The target was a bacterial sodium:proton antiporter.

Target sequence: MSWARRIPVVMRLGAHFLGQVVHSGLLTAWLIVRPGPRPRSGLVRIGYENLSETGAAVLGCLVTLTPGSTAVDIDPERRELLLHLLDASNACAVASNIQRRFAIPLQRVFPEKG

Starting minibinder sequence: SKKAEMYFYLISAFLYYHLLVAYMIFKAFEAAEKGGKEERKVVKLIRKIFKERHKAAMQLTELHNQ

The two are predicted to dock like this:
Amino acid sequence: MSWARRIPVVMRLGAHFLGQVVHSGLLTAWLIVRPGPRPRSGLVRIGYENLSETGAAVLGCLVTLTPGSTAVDIDPERRELLLHLLDASNACAVASNIQRRFAIPLQRVFPEKG
Amino acid sequence: SKKAEMYFYLISAFLYYHLLVAYMIFKAFEAAEKGGKEERKVVKLIRKIFKERHKAAMQLTELHNQ
């Protein structure tokens, strides 16, 4: 019984994710083709409180499938996910979006175990 | 055209990596059902793939700047 609620969360994340993958692919293709400059890329850390290490790994994968973000590593000591952003000028907005769209729902599936 | 060929290769690698990442998510859910050692194995694999992808991206950035 207890994990039946996990299936709807996984399905909802999957569906939303597929849309993000398509959008990410289109955006990345445009950035590769366009002339010039000058994305202000950077490394950003986001916290993954209340997620297991497996949950953090899934979060990194989900973030990688979103436009302009890719996971670089997981820092278990700080409970932070290290991301490389193509355009770090929006880092706060990107981090906030990741927490609400992915990290919080994942807490229901991959809770931190004591 | 060297430029077009390079872009085609990068786009293909990008699509392939997205498929690999989707597969890794599936493996992570499977490992979570089994727990313990299987979870640690999958997490270790995923971290390795992230680092290898990041290393490759930095190498491409160096070549572009030269």

All structures and binding outcomes here were computed, not measured.

The first variant, p.His64Asn, was about as good a predicted binder as the starting design, which remained the parent (the best design so far). Neither histidine nor asparagine at this helix 2 position kept a steady contact with the target. Binder Glu33 lost its salt bridge to target Arg6 at no evident cost.

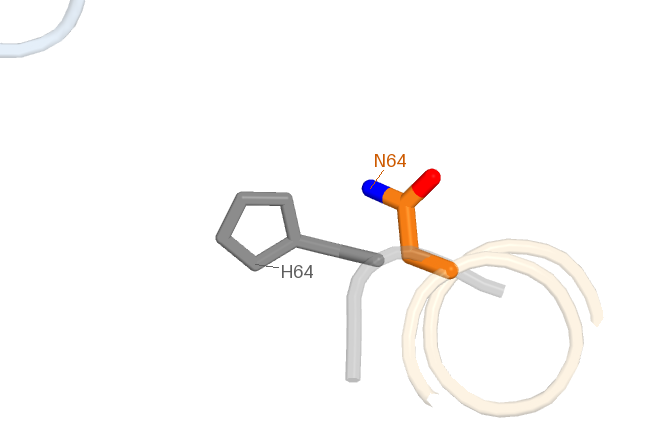
Close-up of p.His64Asn with the old side chain gray and the new one orange; target residues, otherwise blue, are too distant to appear. Each close-up shows one of several predicted models, with close polar atoms joined by dashes; some don't hold up in repeat predictions, and the text doesn't count them.

The pair p.His18Ser + p.Phe50Leu made a far poorer predicted binder. In the parent, His18 on helix 1 lay against target Val21 and Leu65, while Phe50 on helix 2 covered target Gly60, Cys61, Ala71 and Val72. The variant could not be placed reliably on the target. Shrinking both side chains probably removed too much packing, but their effects could not be separated.

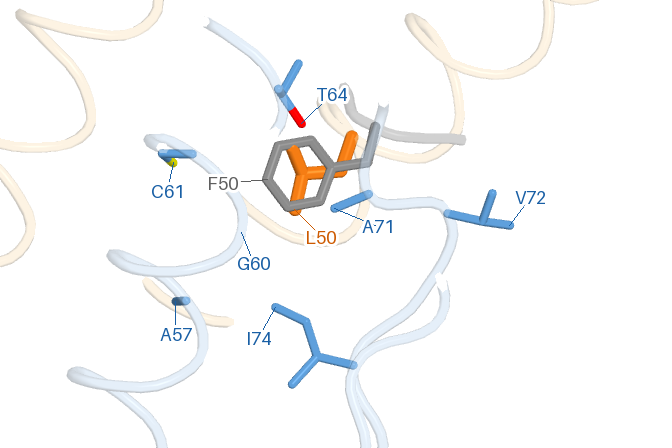
The p.Phe50Leu site with target Gly60, Cys61, Ala71 and Val72.

With p.His54Tyr, the design became a poorer predicted binder. His54, on helix 2, had rested on target Val72, and the larger tyrosine kept that contact while reaching target His84. Binder Glu39 also gained packing against target Thr54, so the contacts did not explain the decline.

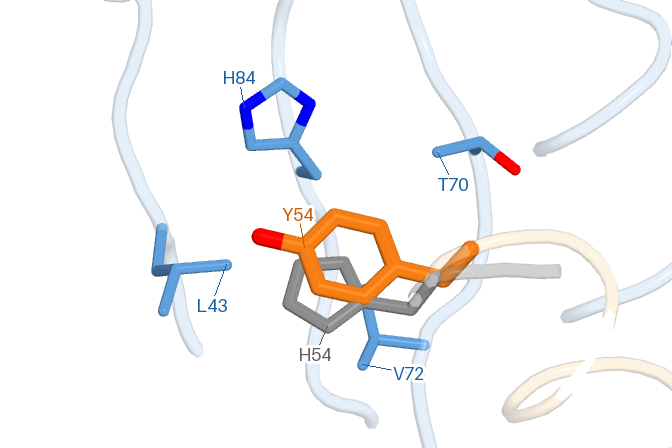
Target Leu43, Thr70, Val72 and His84 around p.His54Tyr.

A poorer predicted binder also came from p.Tyr7Phe. Tyr7, early in helix 1, had leaned on target Ile32, whereas phenylalanine, lacking only the hydroxyl, found no lasting partner. Binder Phe29 and Arg53 lost target Val10 and Thr70, respectively, suggesting a shift in how the helices sat.

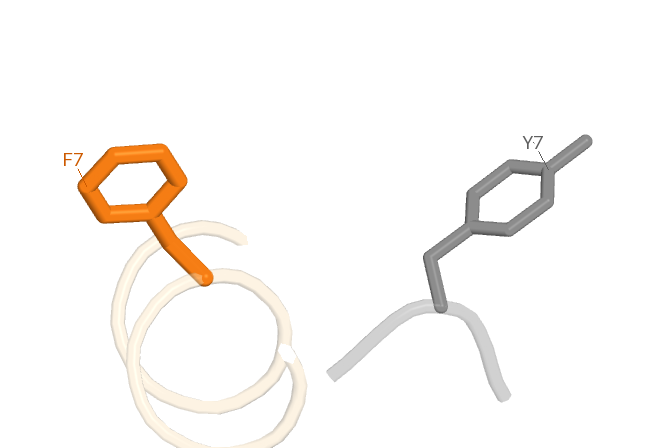
Close-up of p.Tyr7Phe, with the old binder laid onto the new pose and no target residue near enough to draw.

The replacement p.Phe50Ile gave a much poorer predicted binder, with no dependable model of the complex. Isoleucine is hydrophobic too, but its shorter, beta-branched side chain probably could not match the flat ring's coverage of target Gly60, Cys61, Ala71 and Val72.

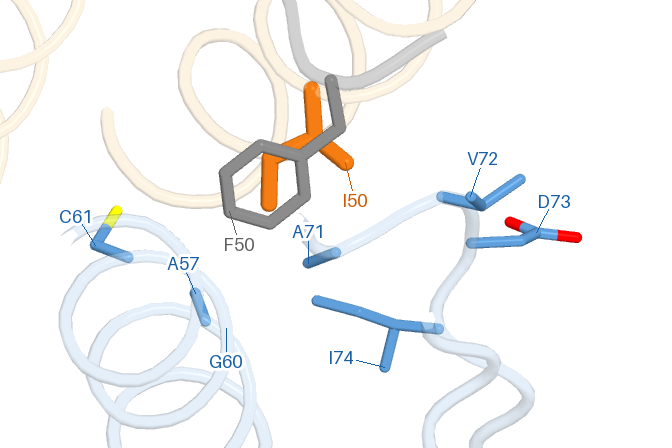
The p.Phe50Ile site with target Gly60, Cys61, Ala71 and Val72.

Combining p.His18Trp + p.Lys51Asn likewise produced a far poorer predicted binder, and its placement was uncertain. Tryptophan may have crowded target Val21 and Leu65, while neutral asparagine could not reproduce the salt bridge from binder Lys51 to target Asp73. Either replacement, or both, could have been responsible.

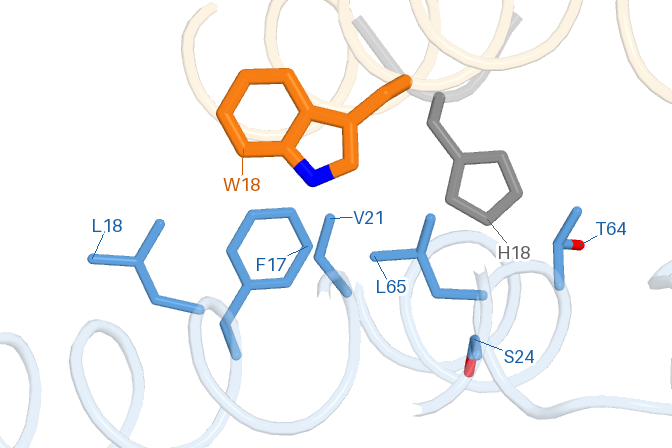
Close-up of p.His18Trp among target Phe17, Val21, Ser24 and Leu65.

The p.Tyr7Asp variant was neither a better nor a poorer predicted binder, and was not kept. Aspartate touched target Val33 where tyrosine had touched Ile32. Binder Glu39 gained packing on target Thr54, while binder Ile46 and Arg53 lost target Cys61 and Thr70. An aromatic ring at position 7 thus appeared dispensable.

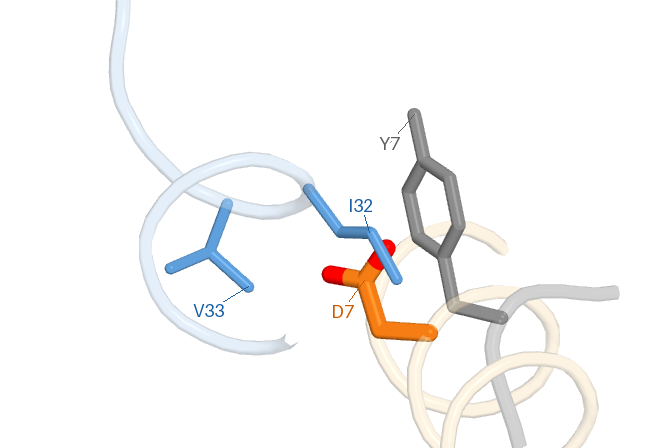
Target Ile32 and Val33 beside p.Tyr7Asp.

Next, p.Leu19Phe + p.Arg53His yielded a better predicted binder and became the parent. Leu19 on helix 1 had made no steady contact, and phenylalanine only grazed target Leu18. On helix 2, His53 brushed target Thr70, where arginine had packed. Binder Glu39 and His54 gained packing on target Thr54 and His84, while binder Phe29 and Ile46 lost target Val10 and Cys61. These mixed changes did not clearly explain the gain or single out either replacement.

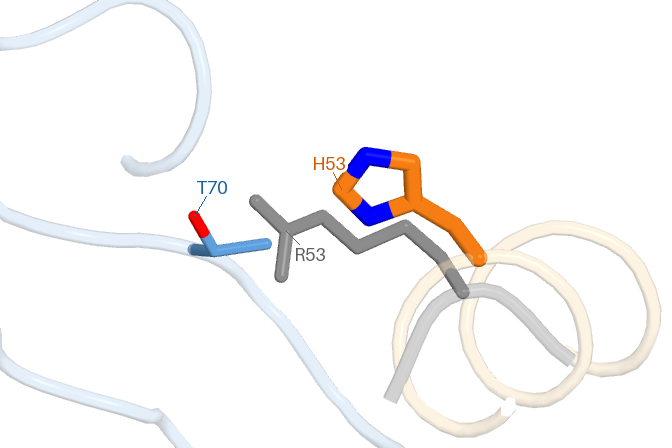
Close-up of p.Arg53His next to target Thr70.

On that parent, p.Tyr7Glu made a better predicted binder and was carried forward. Tyr7 no longer had a steady contact, whereas glutamate reached target Val33. Helix 1 also gained packing from Leu10, Phe14 and His18 to target Val33, Ile32 and Ser24, respectively. Since valine offers no charge to pair with, closer seating of the helix seemed a plausible explanation.

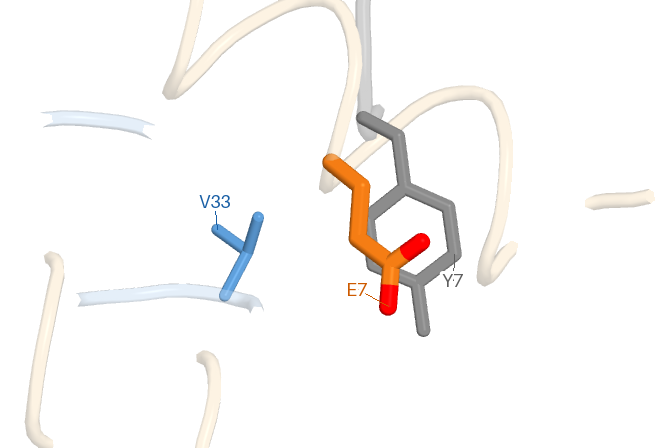
The p.Tyr7Glu site and target Val33, with the old binder laid onto the new pose.

The p.His18Phe variant was a poorer predicted binder. His18 had packed against target Ser24, Gly25, Thr28 and Leu65 and hydrogen-bonded to the backbone of target Thr64. Phenylalanine kept that packing except at Thr28, but its ring has no nitrogen to make the hydrogen bond, which probably mattered. Binder Leu10, Phe19 and Met24 also lost contacts.

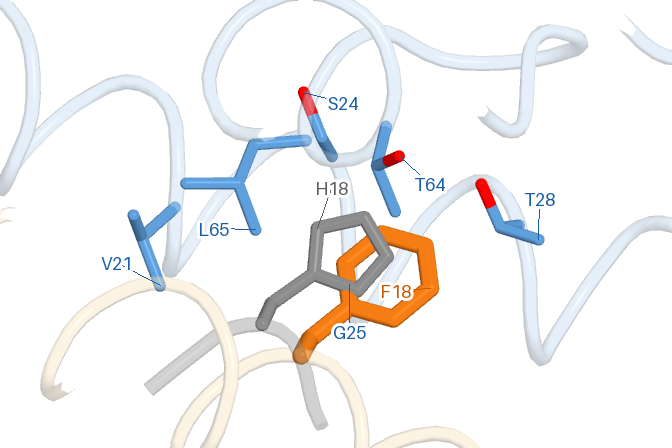
Target Ser24, Gly25, Thr28, Thr64 and Leu65 around p.His18Phe.

A far poorer predicted binder resulted from p.Ile11Gln + p.Phe50Leu. Ile11 on helix 1 had spanned target Ala29 and Val33, and the more polar glutamine held only Ala29. Leu50 retained target Ala71 but gave up Gly60, Cys61 and Val72. Binder Glu7, Leu10 and Phe14 lost packing too, despite gains farther along helix 1. With both helices affected, neither replacement could be blamed alone.

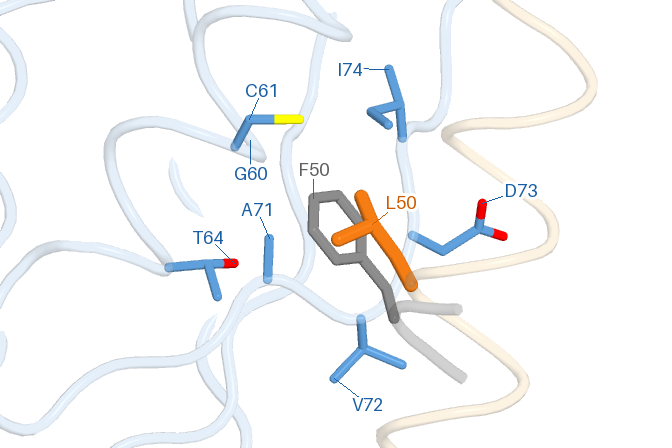
Close-up of p.Phe50Leu with target Gly60, Cys61, Ala71 and Val72.

On its own, p.His18Ser left the design a poorer predicted binder. Serine only skimmed target Phe17 and Leu65, losing histidine's packing and its hydrogen bond to the target backbone. Together with the phenylalanine result, this suggested that the site favored both a ring's bulk and the ability to hydrogen-bond.

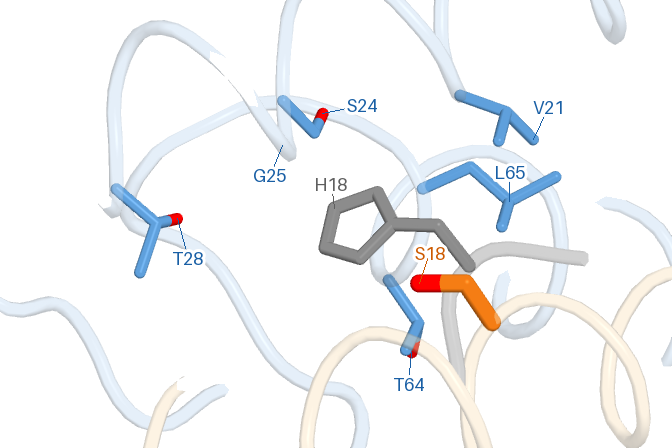
The p.His18Ser site with target Ser24, Gly25, Thr64 and Leu65.

Introducing p.Ala22Ser also gave a poorer predicted binder. Both residues at this helix 1 position lay against target Phe17, so the cost may have come from putting a hydroxyl in nonpolar surroundings. Target Cys61 meanwhile lost binder Met24 and gained binder Ile46.

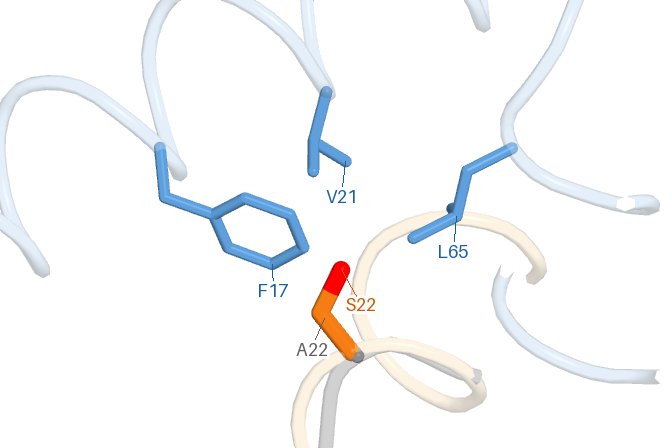
Target Phe17, Val21 and Leu65 around p.Ala22Ser.

The combination p.Met6Glu + p.His54Tyr was a far better predicted binder and became the parent. Position 6 on helix 1 had no steady target contact before or after. Tyr54 kept histidine's contacts with target Val72 and His84 and added Thr70, covering more of the target's strands. Binder Phe14 gained target Thr28 and Ala29, and binder His18 gained a hydrogen bond to the backbone of target Val21, although binder Glu7, Leu10 and Ile11 lost contacts. Because p.His54Tyr alone had hurt the starting design, the gain could have reflected Glu6, the intervening replacements' influence on Tyr54, or both.

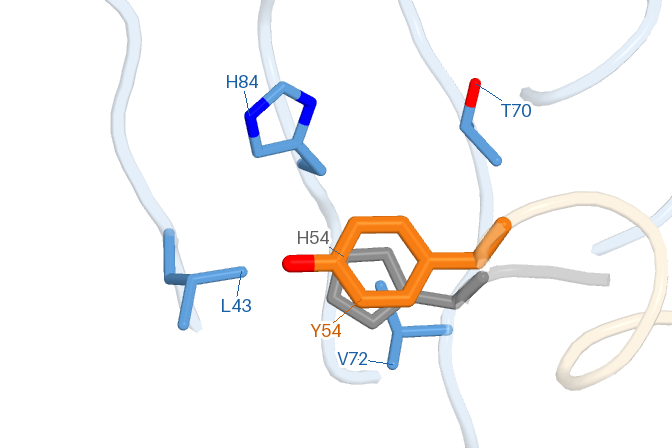
Close-up of p.His54Tyr with target Leu43, Thr70, Val72 and His84.

The reversion p.Phe19Leu gave a comparable predicted binder, and the parent kept Phe19. The ring had rested on target Val21 and Val22, while leucine made only glancing contact with those and Leu18. Binder Phe14 gained target Gly25 as binder Ile11 lost target Val33. Phenylalanine at position 19 apparently was not essential in this background.

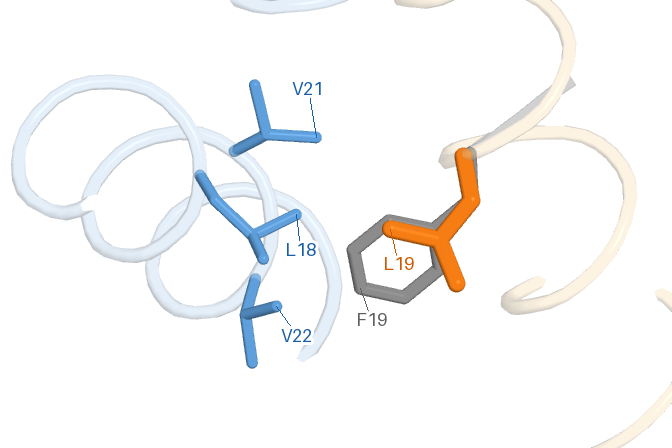
Target Leu18, Val21 and Val22 beside p.Phe19Leu.

With p.His53Tyr, the result was a poorer predicted binder. Histidine had lightly touched target Thr64 and Thr70, and tyrosine packed more fully against both. The contacts did not account for the outcome, a reminder that extra packing need not improve a prediction.

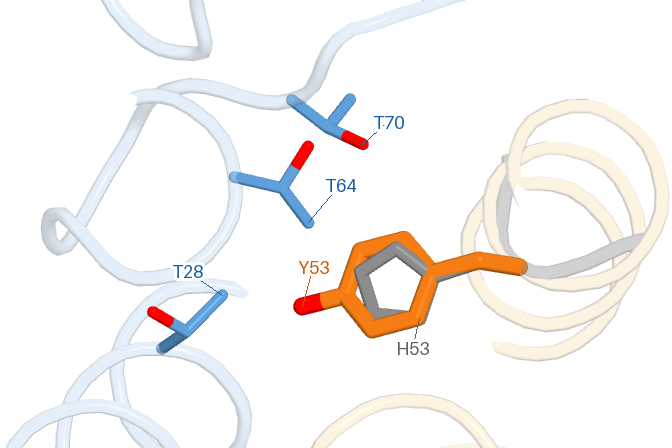
The p.His53Tyr site with target Thr28, Thr64 and Thr70.

Together, p.Phe26Tyr + p.Ala28Ile made a much poorer predicted binder. On helix 1, Phe26 had packed against target Phe17, a contact tyrosine did not sustain. Ala28 had just reached target Thr54 and Val58, while the bulkier isoleucine pressed against target Ala57 and Val58. Binder Leu10, Ile11 and Tyr17 gained contacts, but binder His18 lost its packing and hydrogen bond with target Val21. The added hydroxyl, the added bulk or both may have displaced the helix.

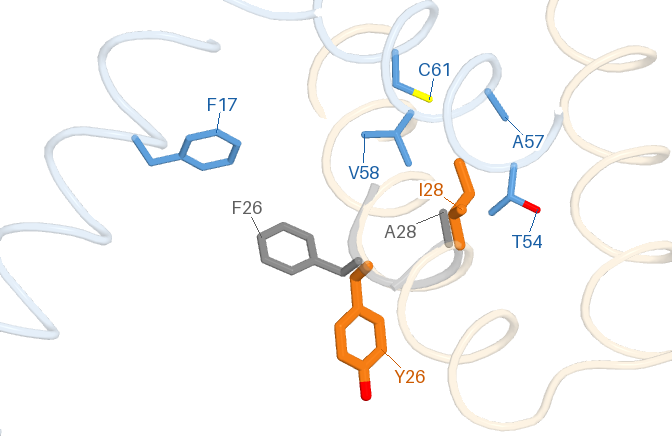
Close-up of p.Phe26Tyr + p.Ala28Ile with target Phe17, Thr54, Ala57 and Val58.

The variant p.Leu15Val + p.Ile46Thr was a poorer predicted binder. On helix 1, the shorter valine lost leucine's contact with target Gly25. On helix 2, threonine kept target Ala57 but lost Cys61. Binder His18 also lost its hydrogen bond to target Val21. Both replacements removed nonpolar bulk from the interface, so either could have loosened the fit.

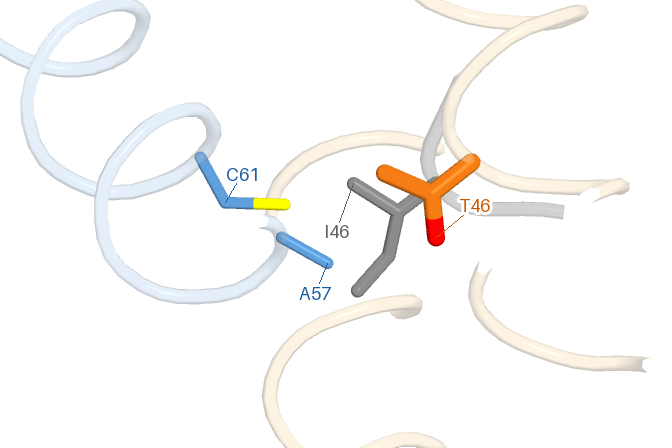
Target Ala57 and Cys61 beside p.Ile46Thr.

With p.Phe50Leu + p.His64Arg, the design was about as good a predicted binder as the parent, which was retained. Phe50 had covered target Gly60, Cys61, Ala71, Val72 and Ile74, whereas leucine met Gly60 and Thr64. His64 by now packed on target Val33 and hydrogen-bonded to its backbone. Arginine preserved both interactions and also lay against target Arg38, despite their like charges, while binder Asn65 gained a hydrogen bond to that residue. These additions may have offset the reduced packing at position 50, though no variant isolated that effect.

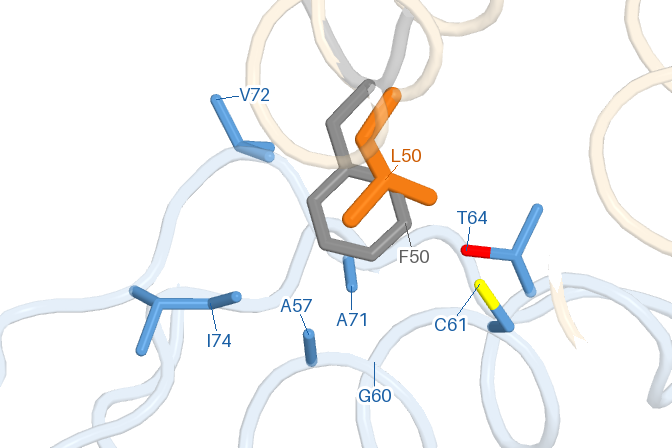
The p.Phe50Leu site with target Gly60, Cys61, Thr64, Ala71, Val72 and Ile74.

The best design overall carried p.Met6Glu + p.Tyr7Glu + p.Leu19Phe + p.Arg53His + p.His54Tyr. It was a far better predicted binder than the starting design, with a confidently modelled interface.

Final sequence: SKKAEEEFYLISAFLYYHFLVAYMIFKAFEAAEKGGKEERKVVKLIRKIFKEHYKAAMQLTELHNQ

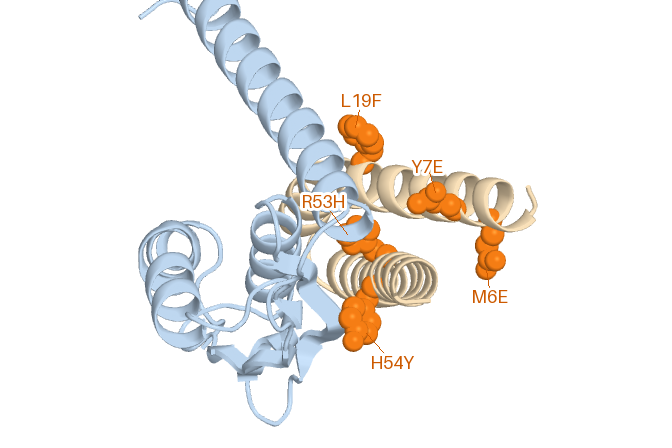
The whole final complex, with the target pale blue, the binder pale orange and side chains that differ from the start as orange spheres.

For this target, the predictions favored a largely nonpolar face across both binder helices, with a few well-placed polar groups. On helix 1, they preferred histidine at position 18 to phenylalanine or serine. In the final model it hydrogen-bonded to target Ser24 and the backbones of Val21 and Gly25. Binder position 22, facing target Phe17, Val21 and Leu65, did better with alanine than serine. Binder Ile11, Phe14, Leu15, Val21, Ile25, Phe26 and Phe29 supplied the surrounding hydrophobic packing, though none was tested alone.

On helix 2, the predictions favored phenylalanine at position 50, over the patch around target Gly60, Cys61 and Ala71. Isoleucine was very costly there, and leucine was tolerated only alongside Arg64 in the last parent. Binder Ile46 packed nearby, and the positively charged binder Arg47 and Lys51 paired with target Asp73. Histidine was preferred to tyrosine at binder position 53, while Tyr54 was favored only in the company of Glu6 and the earlier replacements. Back on helix 1, Glu7 helped, although its own contact did not persist, and position 19 accepted either phenylalanine or leucine.

The predictions also argued against Trp18 with Asn51, Gln11 with Leu50, Tyr26 with Ile28, and Val15 with Thr46 in the binder. Those results applied to the pairs, but collectively they suggested preserving the size and nonpolar character of the main packing residues, along with the hydrogen bonds of binder His18 and the positive charge facing target Asp73.